The target was a fimbrial protein, a component of the hair-like fibers on bacterial surfaces. Its site consisted mostly of strands, offering aromatic and aliphatic side chains alongside backbone groups available for hydrogen bonding.

Target sequence: MVMPQGLQCWDDNGRVAVDLSDYAIRYMGNLSVSLASGETQKNFAFAGATQDGSFATIVSTGPTVNEYFCRAYNGGITLYYLPSKGSAAITLNVEVYNFQ

Starting binder: SNLSVSASISVDPGTGRGKIIDKDGNVILEASMDMEYDDEDDPTLYVTMSFSKPGKKFIITLEDIDPDLAKMIRDEMIKEFRGDIFMAMRELQ

Co-folded model of the target and the binder:
């Protein structure tokens, strides 16, 4: 059996050692999120999400997916369309994780 | 169990480096994130994030972006960078 040794991280000055001997994240689930044509942001409720303790990642693929961004807030995630131009309607799959 | 993670994150200018290392000291995954906000005539946020396994690379340039939104994106990208390193560690087991 192979187990992780841990995580070591640095601070803003280039050195912080953080030892995470257990799994540092927990999969909380997934959701389908969408923006209408021309819509630039929208909130989606997701129980257990927190701004400081969660992150959300887009798992859909496609030529425009990197123009979208998810942000965790307390109680859910926000989907943003980042370019200032208009966009077509889209639906994306997102996974939510919590830090432990 | 013999994998470990070494990572470094700077909030300003928003850079990150990470490695997953086996028990013999071999680097089996490298990760980097670089963000820059240029606030001249067309305020622009540049983001590059890459992982050597499975060979993931994310590059985006966001023109005409207000500084508060750029900061919010930077803060969230830092969280995602940390999280993606942990996900990669889990998958390499």
């Amino acid at each position: 059996m192979v187990m992780p040794q841990g995580l070591q991280c640095w601070d803003d000055n280039g050195r912080v050692a953080v030892d995470l001997s257990d799994y540092a994240i927990r999969y909380m689930g997934n959701l389908s999120v969408s923006l209408a044509s021309g819509e630039t942001q929208k909130n989606f409720a997701f129980a257990g999400a927190t701004q400081d303790g969660s992150f959300a990642t887009i798992v859909s693929t496609g030529p425009t997916v990197n123009e979208y961004f998810c942000r965790a807030y307390n109680g859910g995630i926000t989907l943003y369309y980042l370019p200032s131009k208009g966009s077509a309607a889209i639906t994306l799959n997102v996974e939510v994780y919590n830090f432990q | 169990s013999n994998l470990s993670v070494s990572a470094s994150i700077s909030v300003d200018p928003g850079t990150g480096r990470g490695k997953i290392i086996d028990k013999d000291g071999n680097v089996i995954l490298e990760a980097s994130m670089d963000m820059e906000y240029d606030d001249e005539d067309d305020p622009t946020l540049y983001v590059t994030m890459s992982f050597s396994k499975p060979g993931k690379k994310f590059i985006i340039t966001l023109e005409d972006i207000d500084p508060d939104l750029a900061k919010m994106i930077r803060d969230e990208m830092i969280k995602e960078f940390r999280g993606d390193i942990f996900m990669a560690m889990r998958e390499l087991q």

All structures and binding outcomes here were predicted by computation, not measured. Each step applied changes to the parent, the best binder up to that point, and they were carried forward only if predicted binding improved.

## Step 1: S10H+M72Y

Binder S10, in the first strand, had no steady target contact, while helix residue M72 lay against target R71 and Y80. Applied to the parent, S10H+M72Y was predicted to disfavor binding. No reliable pose emerged. A rigid ring may have fitted less well than flexible methionine.

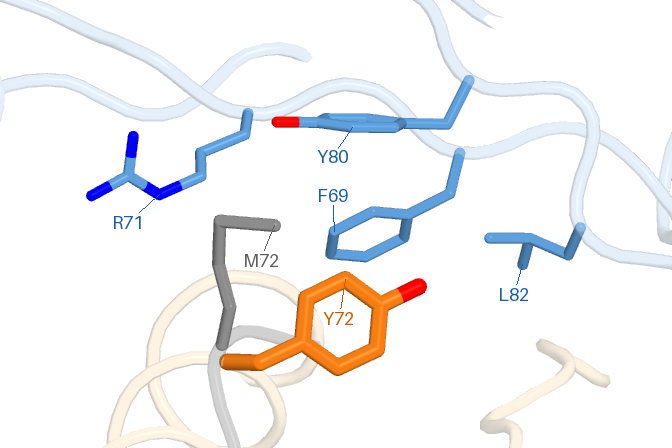
M72Y overlaid on the parent's pose near target F69, R71 and Y80, with the old side chain gray, the new one orange and target residues blue. In every panel, a dashed line is a polar contact in that particular model; only those that persist from model to model count as bonds in the text.

## Step 2: F58N+E76M

Binder F58, in the fifth strand, touched target N66. On the binder's helix, E76 met target F69 and R71 and hydrogen-bonded to the A72 backbone. The F58N+E76M variant was a weaker predicted binder than the parent. Its placement was uncertain, but methionine could not have replaced glutamate's hydrogen bond, a plausible cost.

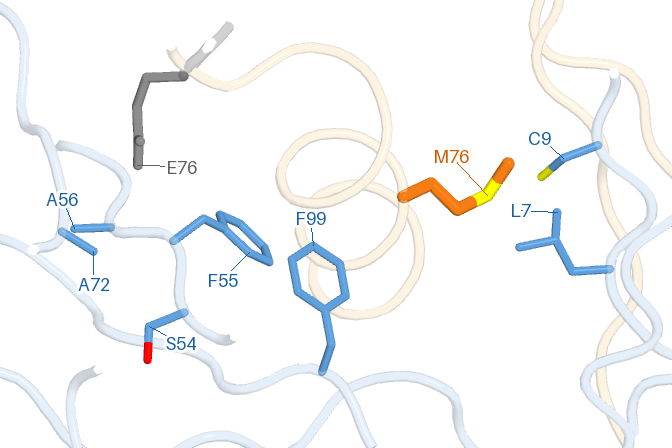
E76M overlaid on the parent's pose, with target S54, F55 and A72.

## Step 3: F86L+R90Q

Near the end of the binder's helix, F86 contacted target L7, L20, A24, I25 and F99, and R90 bonded to the target's I25 backbone. With F86L+R90Q included, the binder was expected to outbind the parent, and both changes were kept. L86 still reached target L20, I25 and F99, and Q90 preserved the bond. Leucine perhaps fitted this hydrophobic patch more comfortably, though either change could have been responsible.

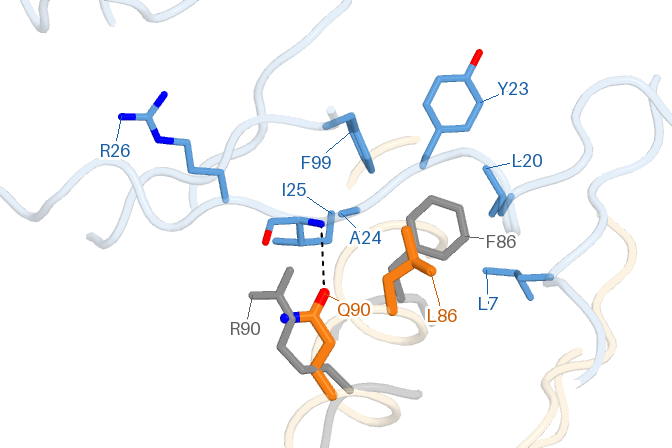
F86L+R90Q beside target L20, I25 and F99.

## Step 4: A7G+L86H

Binder A7, in the first strand, grazed target residues L7 through W10, while binder L86 occupied the hydrophobic patch. The computed outcome for A7G+L86H was strongly negative for binding. The complex could not be placed with confidence. Glycine may have loosened the strand, and polar histidine probably suited the oily patch poorly.

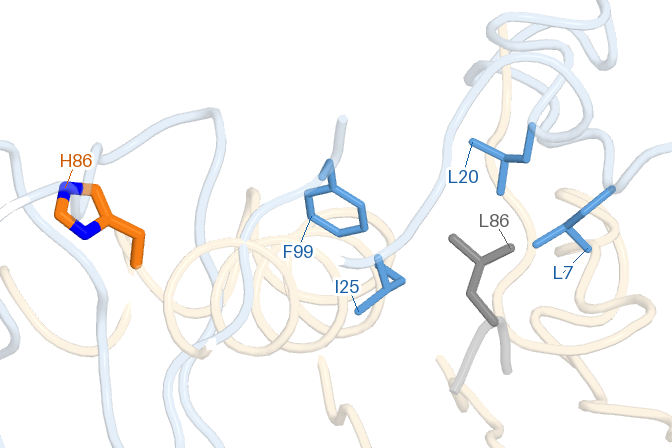
L86H overlaid on the parent's pose among target L7, L20, I25 and F99.

## Step 5: D84V+A88V

On the binder's helix, D84 only brushed target F55, and A88 had no consistent partner. With D84V+A88V adopted, the target was predicted to be held much more tightly, so this became the parent. V84 lightly touched target F55 and T57, while V88 made no steady contact. Elsewhere, binder V11 gained target D11, and binder F58 gained target Y68 and F69. Removing a charge beside an aromatic surface may have helped, although such sparse direct contacts hardly explain the size of the gain.

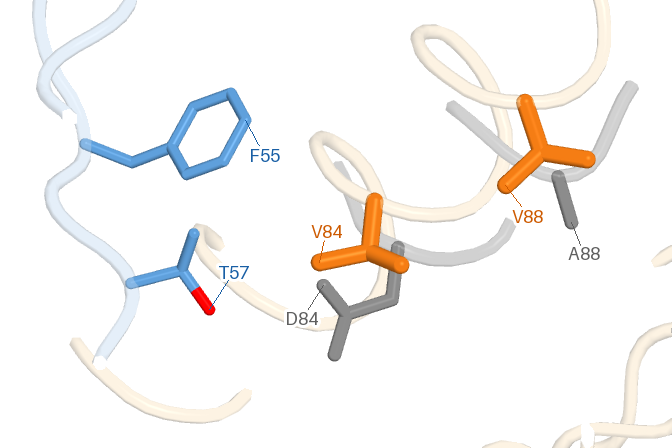
D84V+A88V with target F55 and T57.

## Step 6: D12E+M72F

Binder loop residue D12 sat near the target's own, similarly charged D12, and binder M72 touched target F69, R71 and Y80. Introduced into the parent, D12E+M72F disfavored modelled binding. E12 kept the negative charge with only faint contact, F72 lost target F69, and binder E76 lost its backbone partner. The ring possibly disturbed the neighboring helix contacts.

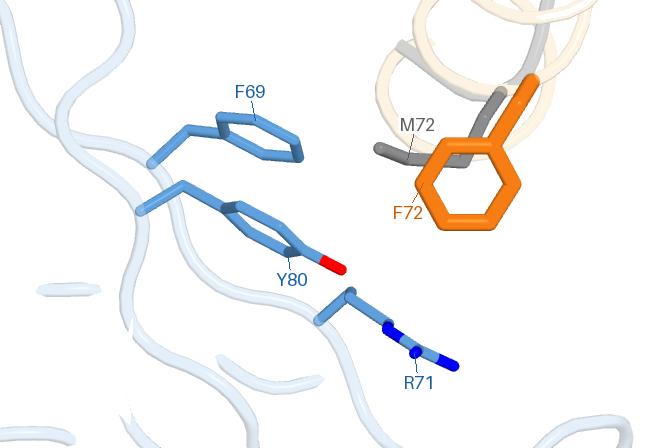
M72F beside target F69, R71 and Y80.

## Step 7: K56E+L62K

In the binder's fifth strand, K56 bonded to the target's I58 backbone, and L62 rested on target L82 and P83. The K56E+L62K variant was predicted to bind more weakly than the parent. E56 lost steady contact, while K62 retained target L82 and bonded to S84. Glutamate cannot donate a hydrogen bond as lysine does, which may have outweighed the new interaction.

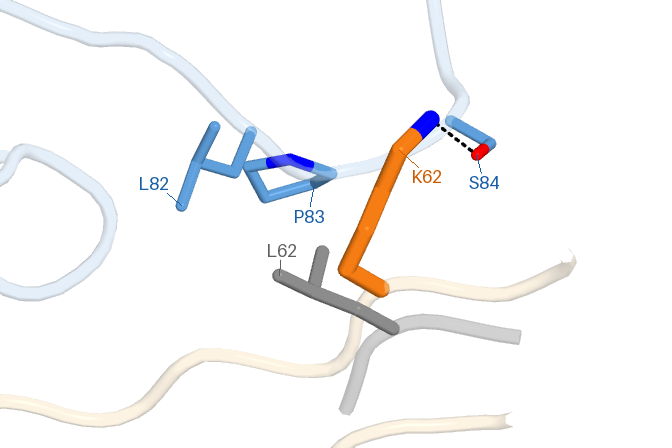
L62K beside target L82, P83 and S84.

## Step 8: F58W+E76D

Binder F58 lay across target E67, Y68 and F69, while binder E76 engaged target R71 and the A72 backbone. Carrying F58W+E76D, the binder was expected to fall far short of the parent. W58 made only glancing contacts, and D76 touched target F69 and R71 without the A72 bond. The backbone bond between binder I59 and target N66 also disappeared. Aspartate was probably too short, and tryptophan perhaps too bulky.

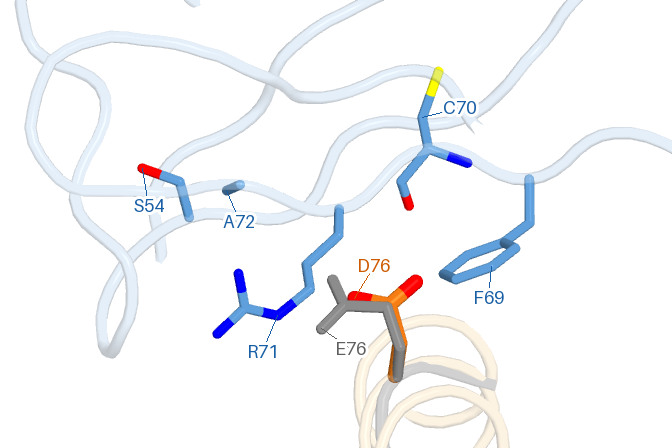
E76D near target F69, R71 and A72.

## Step 9: E76N+K79R

Binder E76 bonded to target A72. One helical turn along, K79 bonded to the backbone of target Q51 and S54 and leaned on F55 and F99. Computed against the parent, E76N+K79R came out negative for binding. Both residues switched backbone partners, N76 to target C70 and R79 to target D52. The original side chains apparently offered better geometry, suggesting that hydrogen bonds were not interchangeable here.

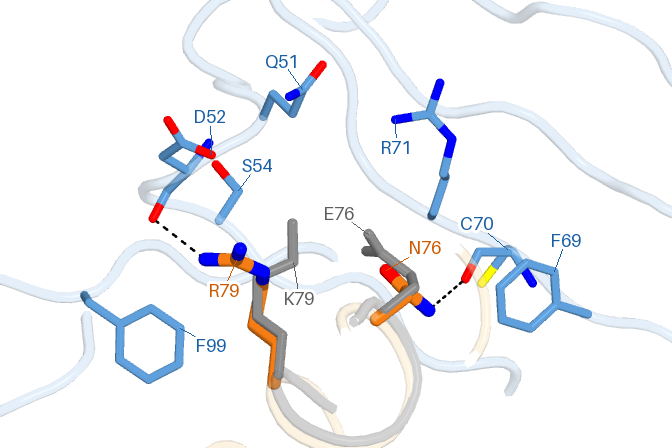
E76N+K79R among target Q51, D52, S54 and C70.

## Step 10: S10F+K79Y

Binder S10 skimmed target W10, and binder K79 held the target backbone at Q51 and S54. Under S10F+K79Y, the predicted hold on the target was much weaker. No dependable pose was available to explain this, though tyrosine seems unlikely to reproduce the bonds of lysine's compact, charged tip.

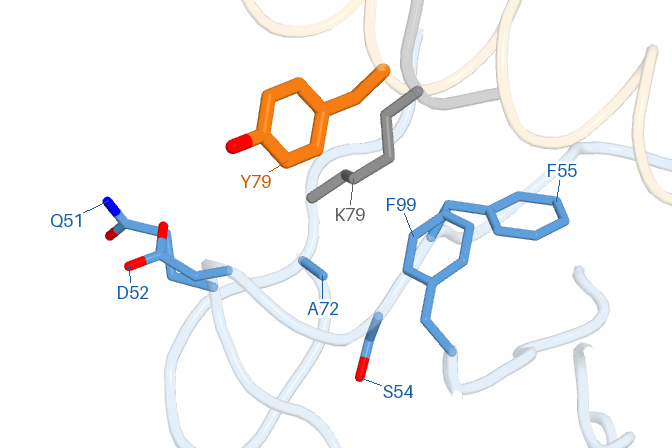
K79Y with target Q51, S54, F55 and F99.

## Step 11: V5F+L86A

Binder V5, in the first strand, lightly touched target G6 and L20, while binder L86 nestled among target L7, Y23, I25 and F99. Applied to the parent, V5F+L86A reduced predicted binding. F5 settled against target G6 and L7, but A86 reached only target I25. Alanine probably left the patch underfilled. Binder I9 also lost its backbone bond to target W10.

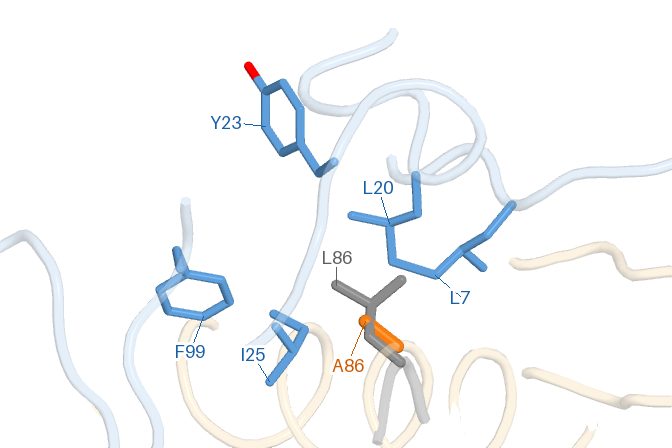
L86A among target L7, Y23, I25 and F99.

## Step 12: S10H+E80Q

Binder S10 had marginal contact with target W10, and helix residue E80 hydrogen-bonded to target T57. The S10H+E80Q variant was modelled as a far weaker binder than the parent. H10 remained peripheral, while Q80 bonded instead to the backbone of target A56 and C70. Binder I59 lost its bond to target N66. An amide can donate hydrogen bonds as well as accept them, which may have drawn Q80 into a less favorable arrangement.

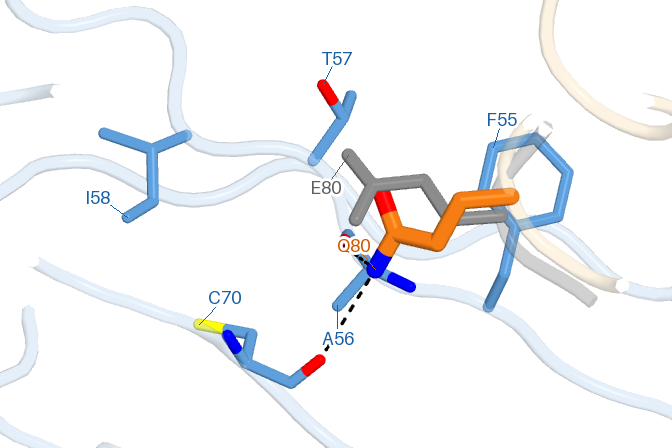
E80Q near target A56, T57 and C70.

## Step 13: A7T+I9L

In the binder's first strand, A7 touched target L7, and I9 touched target C9 while pairing with the W10 backbone. With A7T+I9L included, predicted binding tracked the parent closely, and the parent was retained. The pose shifted, with T7 meeting target L20 and L9 just reaching target Q8. The new packing may have offset what was lost.

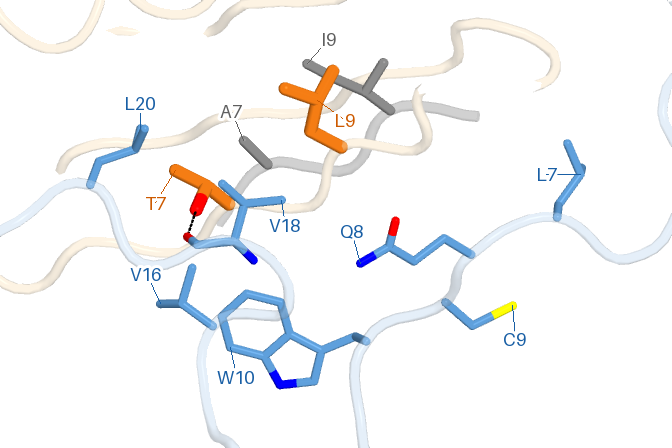
A7T+I9L with target L7, Q8, C9, W10 and L20.

## Step 14: S10F+M72E

Binder S10 lay at the edge of target W10, and binder M72 spanned target F69, R71 and Y80. The computed result for S10F+M72E was strongly negative for binding. F10 did rest on target W10, and E72 formed a salt bridge with target R71. These gains apparently could not make up for losing methionine's nonpolar packing and the bond from binder I59 to target N66.

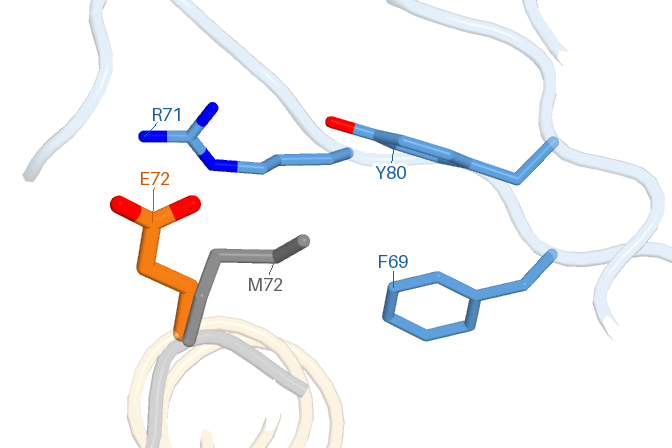
M72E beside target F69, R71 and Y80.

## Step 15: S10E+E80Q

Binder S10 scarcely reached target W10, whereas binder E80 was bonded to target T57. With S10E+E80Q in place, the target was expected to be held far more weakly. E10 had no stable contact, and Q80 left target T57 for F55 and the A56 backbone. The resemblance to step 12 pointed toward E80Q, but position 10 changed both times, so the cause was not isolated.

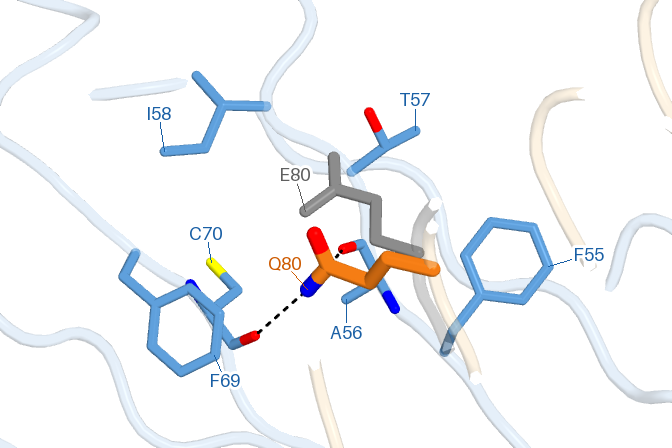
E80Q near target F55, A56 and T57.

## Step 16: E76I+L86I

Binder E76 engaged target R71 and A72, and binder L86 filled the patch around target I25. Added to the parent, E76I+L86I was predicted to disfavor binding heavily. No trustworthy pose resulted. Isoleucine could not supply glutamate's hydrogen bond, and its branching near the backbone may have suited both helix positions poorly.

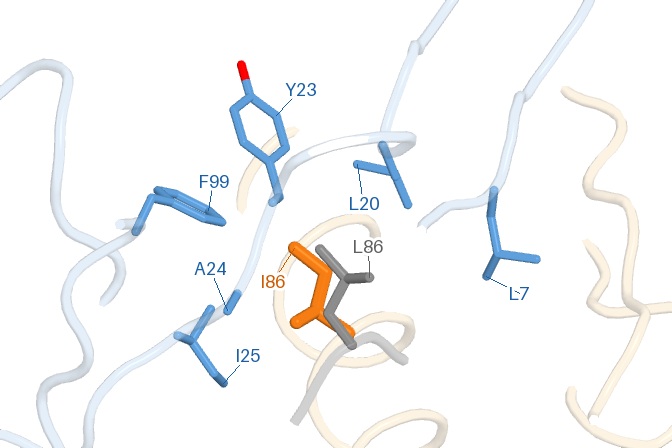
L86I with target L7, Y23, I25 and F99.

## Step 17: F58M+V84I

Binder F58 covered target E67, Y68 and F69, while binder V84 grazed target F55 and T57. The F58M+V84I variant was a stronger predicted binder than the parent and replaced it. M58 only brushed target N66, Y68 and F69, I84 kept valine's light contacts, and binder M72 lost target F69 and Y80. The contacts did not explain the improvement, and neither change could be credited alone.

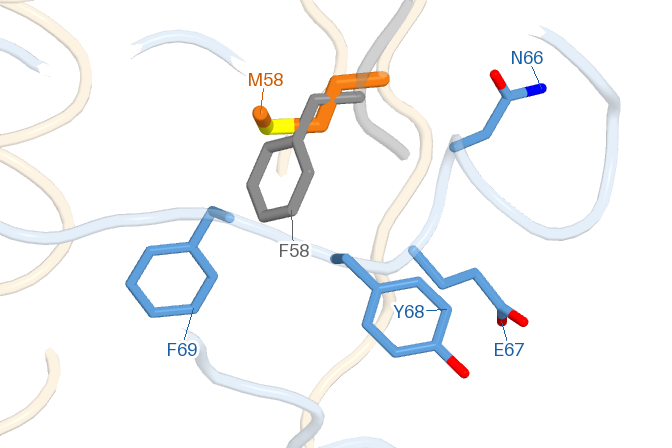
F58M beside target N66, E67, Y68 and F69.

## Step 18: I9A+K56Y

Binder I9 paired with the backbone of target Q8 and W10 and lay against C9, while binder K56 bonded to target I58. With I9A+K56Y included, predicted binding fell far below the parent's. The pose moved, A9 merely skimmed target W10, and Y56 had no steady partner. Weakening two separate anchors probably let the binder slip.

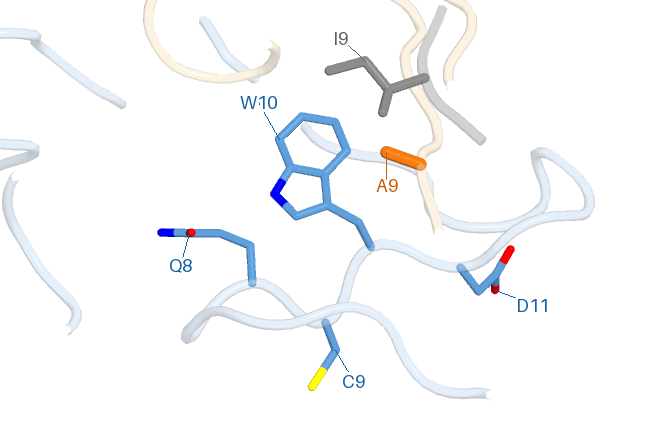
I9A near target Q8, C9 and W10.

## What the predictions favored

The best design combined F58M+D84I+F86L+A88V+R90Q, accumulated in steps 3, 5 and 17, and was predicted to bind far better than the starting binder.

Final binder: SNLSVSASISVDPGTGRGKIIDKDGNVILEASMDMEYDDEDDPTLYVTMSFSKPGKKMIITLEDIDPDLAKMIRDEMIKEFRGIILMVMQELQ

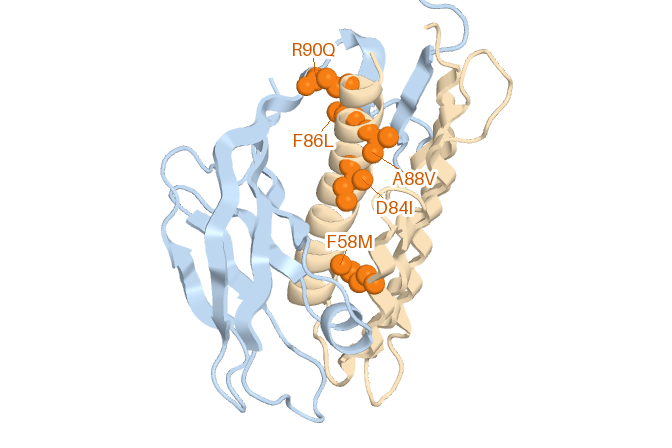
The final complex, with the target pale blue, the binder pale orange and side chains that differ from the start as orange spheres.

Because changes came in pairs, preferences at single positions remain inferences. Along the binder's helix, the predictions favored charged side chains with a particular reach: E76 for the target's A72 backbone, K79 for its Q51 and S54 backbone, and E80 for its T57. Nonpolar binder residues flanked these, with flexible M72 against target R71, I73 and M77 against target F69, and L86 among target L20, I25 and F99. An aliphatic residue suited binder position 84, and glutamine at 90 sufficed to bond to target I25.

The binder's strands supplied further anchors. I9 and V11 paired with the target backbone at Q8 and W10, I59 paired with target N66, K56 bonded to target I58, and L62 covered target L82 and P83. Binder position 58 did not need a ring, as methionine served there.

The predictions disfavored designs with rings or a negative charge at binder position 72, or with small, polar or beta-branched residues at 86. Every design replacing binder K56, E76, K79 or E80 also fared worse, even when the replacement was chemically similar. They favored keeping those hydrogen-bonding residues intact while adjusting the size and shape of the nonpolar side chains around them.